Binder mutations against a DUF7869 protein

The target was a DUF7869 domain-containing protein from Arthropoda.

Target sequence: MPSSGTCTISMGMQHVIFTPTLTHSSMFYILQLSNFNHCVHTGDTSTSFMGLRHEGMAGRGGNEVASCLLKVITSNLTPKRNLTVWCDNCAGQNKNRMVLMIMIYAVAKGILDCIEFKFLVSGHSYMPCDRDFGIIEKRKRVCKPMVPEEIAEMIGEARHVQPFNVVMMKEEKFYDIFAQCDTFLTTSL

Starting minibinder: PPPRRIRVTAAAVTDEDDSVVVVEVRDVELAGEPVDVDFEAVLDPSAPDPVPYSLRVSPDDDD

Co-folded model of the target and the binder:
Amino acid sequence: MPSSGTCTISMGMQHVIFTPTLTHSSMFYILQLSNFNHCVHTGDTSTSFMGLRHEGMAGRGGNEVASCLLKVITSNLTPKRNLTVWCDNCAGQNKNRMVLMIMIYAVAKGILDCIEFKFLVSGHSYMPCDRDFGIIEKRKRVCKPMVPEEIAEMIGEARHVQPFNVVMMKEEKFYDIFAQCDTFLTTSL
Amino acid sequence: PPPRRIRVTAAAVTDEDDSVVVVEVRDVELAGEPVDVDFEAVLDPSAPDPVPYSLRVSPDDDD
């Protein structure tokens, strides 16, 4: 049950993971697939979502921060009525526009009483997501993933106590839900 | 349905003493009629000046 306090989450991106990791048994030397992992860490519950996607997926929009925030909002992943989000990845003005719309939707819909999005300024040295990424990097050294699905499996197995929630982020599904939010805000009735 | 107002507050950190200064407030009305929400208040792709330190969204004034 959500309480009246404030939940704090942080969002960050892991260093890009390339597939395959084998160096001499594959023709992939001339084609490397970039895999992007975005962490949403919830301090209150010690849980983390890992939103995974790769550059080969159709509809590459690059709106990973907005996608993760929308997932948090629509899945009721916050235990409190107030949400503070720390983010170190605020590139692109269009991304800020989508983030703002999602924030307005959450408050207008009554999901949250207040939401604050804080952008990291130089001088911030450590986020909870960095610890999670360290765990994943340790696992990566032994797993040697070849394809994106193996990255997802690797991340899901990296921590046995409170395993990471791994989600393959579908850009088309994000835009379907985002359009519903936009319609709600523009019609408001 | 009753009217709802949404307040968006953008704030930045000052250079001098690291205090937080409100740089923009925008009120968005969501009640009684279709609403064309304007989000451009915090978007400026050409701005060389400080990026807002935070964005806060709340229902009505926090006071």

All structures and binding effects described here were predicted by computation, and none was measured in an experiment.

The first variant changed the starting binder, the initial parent, by V57F+P59I. In the binder's third strand, V57 had touched target M103, I104 and V107 and made a backbone hydrogen bond with target I115, while P59 lay against target V107. Predicted affinity was lower. No reliable pose emerged, though phenylalanine may have been too bulky for valine's place.

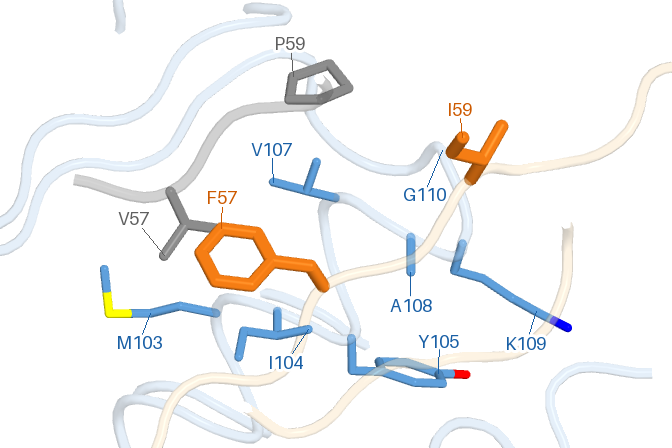
V57F+P59I on the parent's pose near target M103, I104 and V107, with old side chains gray, new ones orange and target residues blue. Here and below, any dashes link polar atoms that lie close in one sampled model; the text follows the consensus of the predictions, so the two can differ.

Y53F+L55V+P59S altered the same strand. Y53 and L55 had paired their backbones with target F119 and F117 and touched target V121 and M103, respectively; P59 met target V107. The modelled interaction got weaker. The binder's placement was uncertain, but shortening L55 and making position 59 polar could have reduced hydrophobic contact.

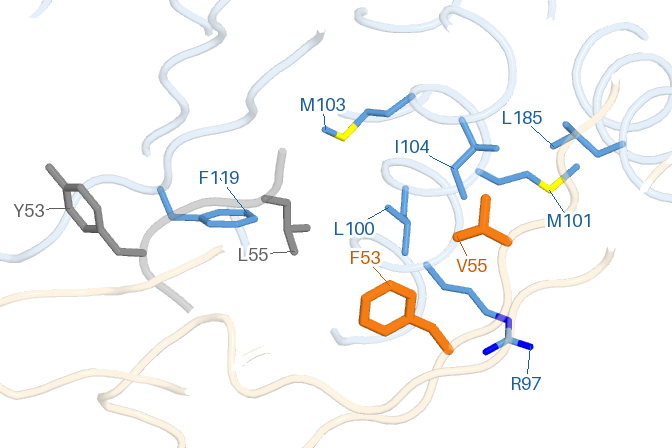
Y53F+L55V on the parent's pose, with target M103 and F119.

Y53F+S58E removed the hydroxyl from the tyrosine beside target F119 and V121 and replaced a serine touching target C114. Predicted affinity fell. Without a dependable pose, the contacts offered no explanation.

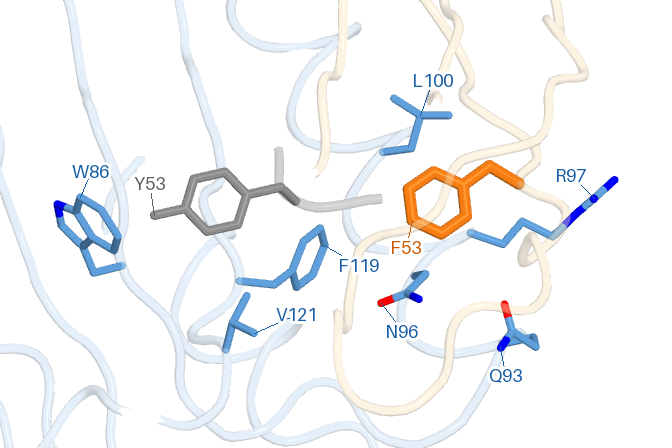
Y53F on the parent's pose, near target F119 and V121.

V37I+S58E combined the same mutation beside target C114 with one at a loop valine that only grazed target I104. The modelled interaction got stronger, and this variant became the parent. I37 rested against target L100 and E58 kept the target C114 contact, although binder S54 lost target E116. Isoleucine's extra carbon plausibly reached the hydrophobic helix surface better, but neither mutation was tested alone.

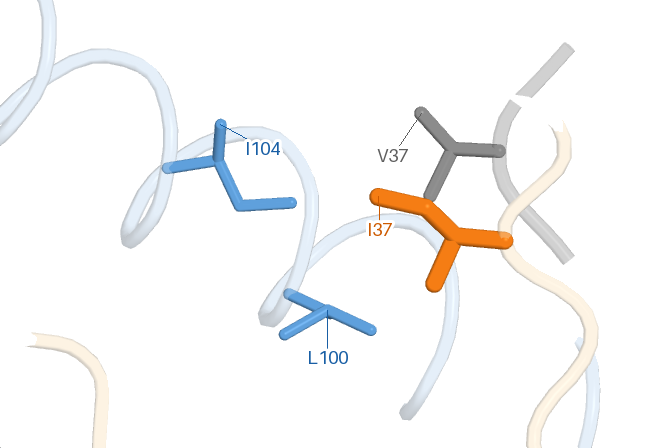
V37I near target L100 and I104, with the old binder laid onto the new pose.

G32K+P34L+S54R changed two loop residues with no steady target contact and a strand serine touching target K118. Predicted affinity was lower. The complex could not be modelled with confidence; an arginine near that lysine might have caused charge repulsion.

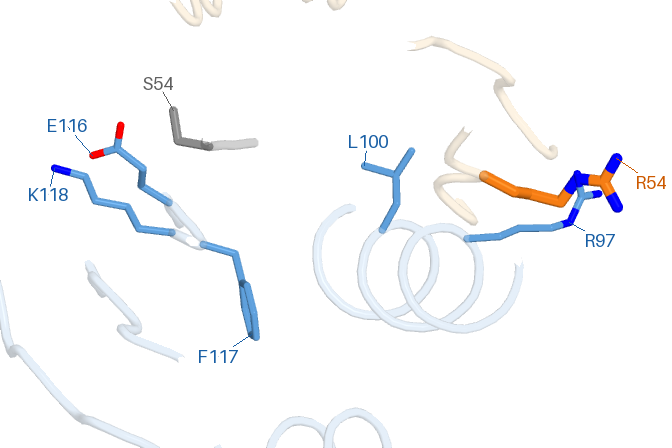
S54R on the parent's pose, beside target E116 and K118.

P3V+P52R replaced two prolines. P3 had sat against target V107 and A108, and P52, in the third strand, had brushed target F119 and L120. The modelled interaction got much weaker, and no trustworthy pose remained. Proline restricts the backbone, so these residues may have helped hold the binder's shape.

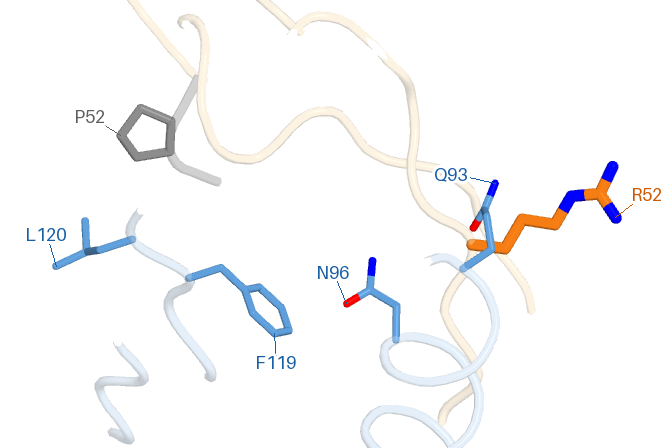
P52R on the parent's pose, near target F119 and L120.

In I6Y+E33Y, tyrosines replaced a first-strand residue touching target I104 and a loop residue with no steady partner. Predicted affinity dropped sharply. The new contacts were unresolved, but a large ring at position 6 may have crowded the target helix.

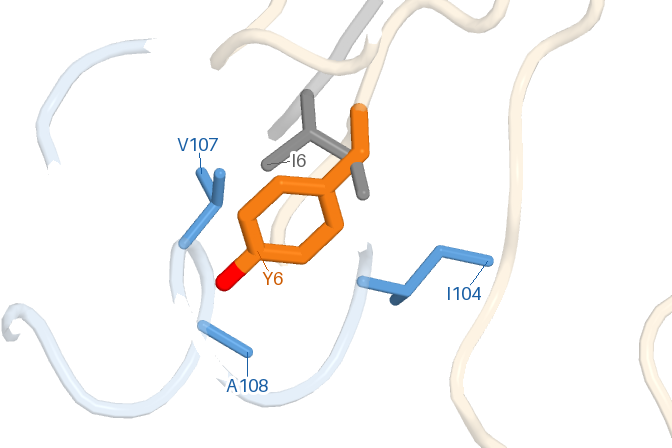
I6Y with target I104, V107 and A108.

I6A+L55A+P59L changed three hydrophobic contacts: I6 with target I104, L55 with target M103 and F119, and P59 with target V107. The result was a far weaker modelled interaction with no settled pose. The two alanines probably left too little side chain to cover this surface.

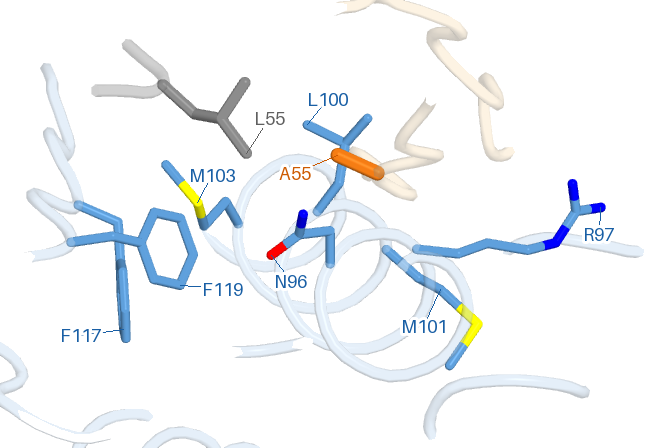
L55A on the parent's pose, with target M103, F117 and F119.

E40F+Y53E+L55M involved a loop glutamate grazing target Q93 and the two strand residues paired with target F119 and F117. Predicted affinity was much lower. The binder could not be placed reliably, though putting a charge beside target F119 was one possible cost.

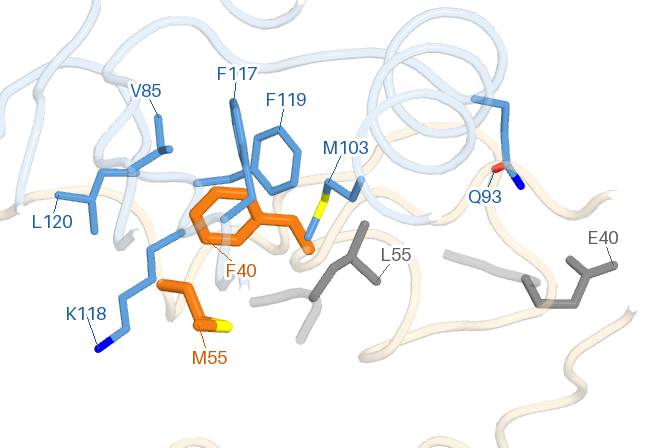
E40F+L55M on the parent's pose, near target Q93, M103 and F119.

L30F+F39L+P59F resized residues touching target A108, L100 and V107, respectively. The modelled interaction weakened. F30 met target F184 instead, L39 touched target R97 and L100, and F59 stayed on target V107. Binder I6 shifted from target I104 to A108, which binder P3 lost, suggesting that the new shapes disturbed neighbouring packing.

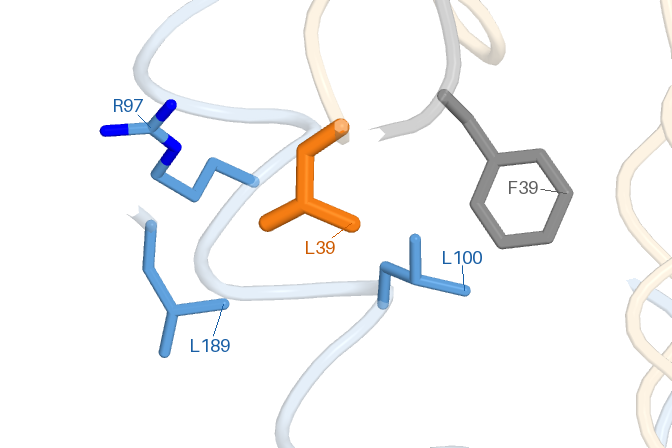
F39L near target R97 and L100, with the old binder laid onto the new pose.

T14D+E29D+P50G placed one mutation in each strand. T14 and E29 had no steady target contacts, and P50 lightly touched target V121. Predicted affinity was higher, and all three mutations were carried forward. Of the new residues, only D29 even grazed the target, at F184, but binder V28 gained target F184 and L185, and binder P2 gained target K109. The benefit may therefore have come indirectly, through how the binder sat.

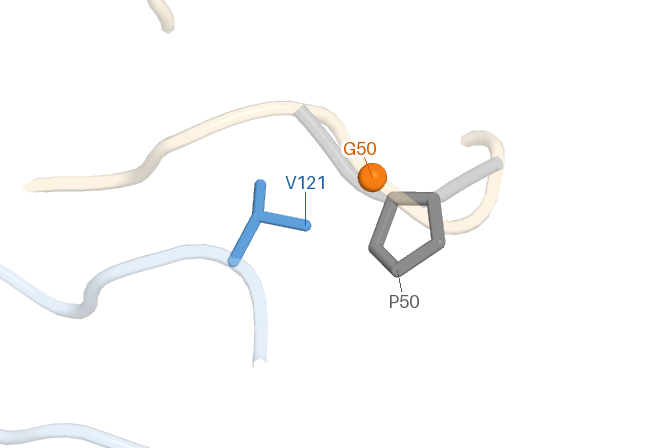
P50G beside target V121.

G50V+S54V put valines into the third strand, where G50 had no steady partner and S54 touched target K118. The modelled interaction strengthened, giving a new parent. V50 made no lasting contact, V54 lay against target E116, and binder P52 gained packing with target F119. Valine favors extended backbones, so the pair may have steadied the strand.

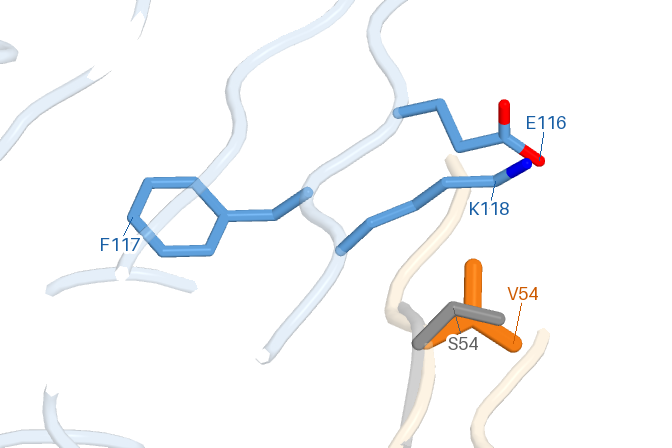
S54V with target E116, F117 and K118.

D36N changed a loop aspartate whose backbone had hydrogen-bonded to target T186. Predicted affinity rose, and the variant became the parent. N36 hydrogen-bonded to target T186 and binder D44 gained target Q93, while binder V42 and R56 lost target N96 and C114, respectively. Here a single mutation accounted for the gain, perhaps because a neutral amide, able to donate as well as accept hydrogen bonds, suited this site better than a carboxylate.

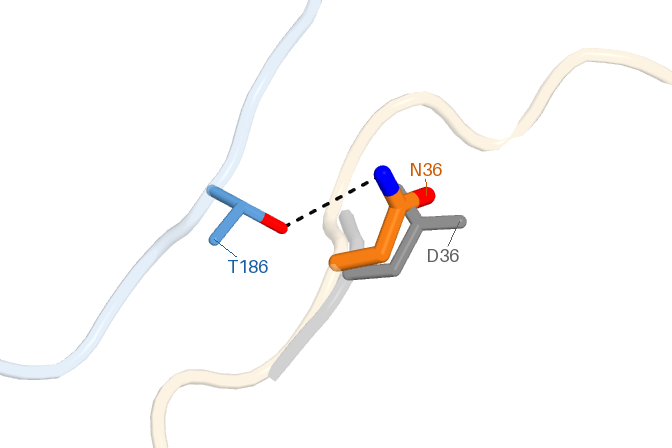
D36N beside target T186.

D15Y+D44N replaced two other loop aspartates, D15 just reaching target S122 and D44 resting on target Q93. The modelled interaction became much weaker. Y15 found no steady partner, and N44 only brushed target Q93. Binder I6 and F39 gained helix contacts, but binder D18 lost target V121, binder V28 lost target F184, and the bond from N36 to target T186 disappeared. Such scattered changes suggested a shift across the interface.

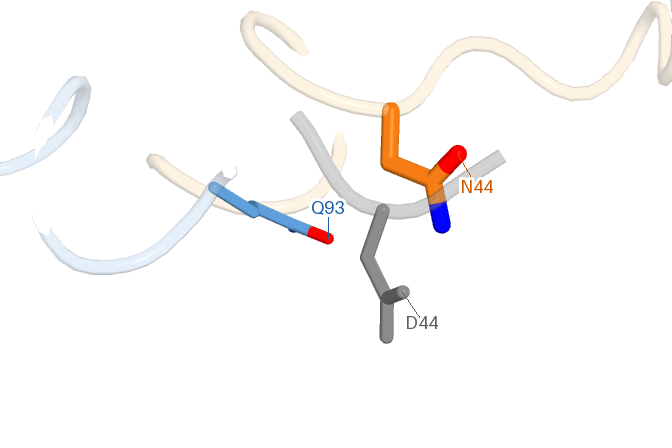
D44N beside target Q93.

I37V+P52H shortened I37, which by then touched target L100, M101, I104, L185 and T187 and paired its backbone with target T186. It also replaced the proline against target C90 and F119. Predicted affinity was lower. V37 retained only target L100 and L185, H52 moved to target W86, K118 and L120, and binder D38 lost its salt bridge to target R97. This fitted the earlier hint that isoleucine filled position 37 better, although P52H could also have been responsible.

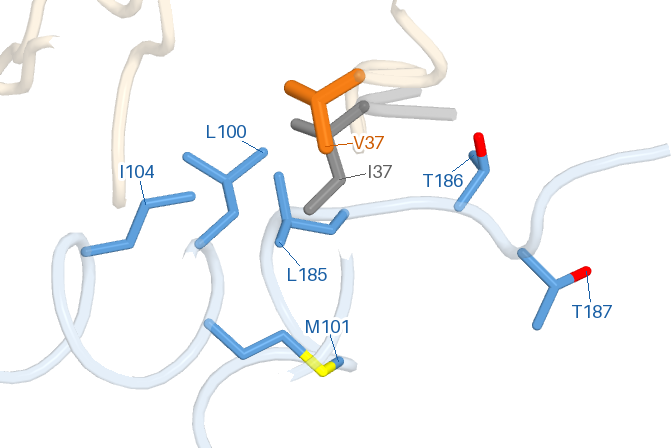
I37V among target L100, M101, I104, L185 and T187.

In V35Q+L43Y+L55V, the old valine had made backbone bonds with target F184 and T186, L43 had touched target N96 and R97, and L55 had reached target L100, M103 and F119. The modelled interaction got weaker. Q35 preserved the backbone bonds, and Y43 met target K95 and R97. V55 stayed paired with target F117 but packed only against target M103, so valine was probably too short, as suspected in the earlier variant containing it.

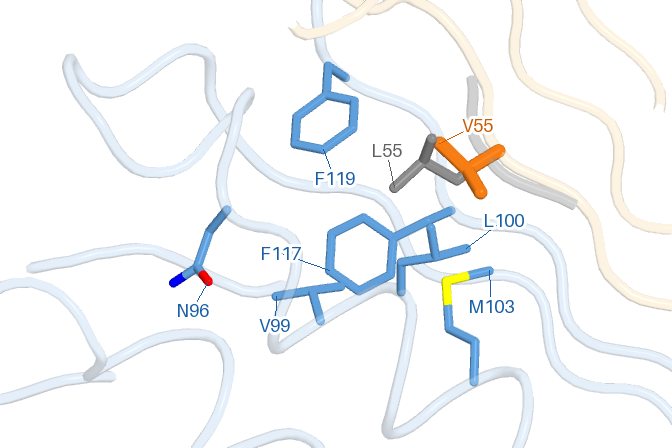
L55V with target L100, M103, F117 and F119.

L30V+V57E changed a loop leucine touching target A108 and F184 and the strand valine set against target M103, I104 and V107. Predicted affinity was far lower. The binder adopted a different pose in which neither new residue held a steady contact. Burying glutamate in the original hydrophobic site would likely have been costly, though the shorter residue at 30 may have contributed.

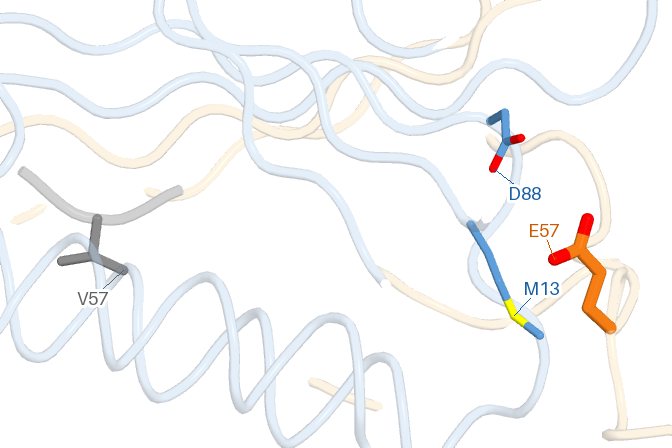
V57E with target M13 and D88, with the old binder laid onto the new pose.

The best design was the parent established by D36N. It differed from the start by T14D+E29D+D36N+V37I+P50V+S54V+S58E, with a confidently modelled interface and much higher predicted affinity.

Final minibinder: PPPRRIRVTAAAVDDEDDSVVVVEVRDVDLAGEPVNIDFEAVLDPSAPDVVPYVLRVEPDDDD

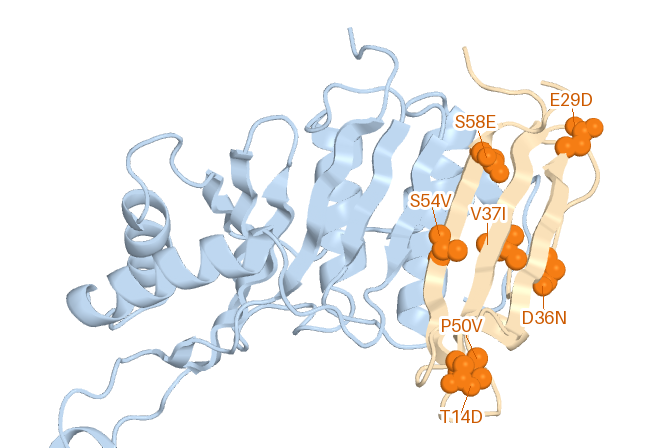
The final complex, with the target pale blue, the binder pale orange and side chains that differ from the start as orange spheres.

The predictions favored a binder that paired backbones with two stretches of the target and covered its hydrophobic helix surface. Binder Y53, L55 and V57 paired with target F119, F117 and I115, while binder V35 and I37 bonded to the target loop at F184 and T186. Against the helix, the preferred side chains were aliphatic and closely sized: isoleucine at 37, leucine at 55 and valine at 57, supported by binder V8, L30 and F39. Polar contacts completed the interface, with a neutral amide at binder position 36 for target T186, and salt bridges from binder D38 and R56 to target R97 and E116.

The predictions disfavored variants that shortened binder I37 or L55, put a ring or a charge at 57, resized I6 or L30, or replaced the prolines at 3, 52 and 59. Removing aspartates was no general route to higher predicted affinity, as D15Y+D44N showed. Only D36N was tested alone, so the other preferences remained inferences from combined mutations.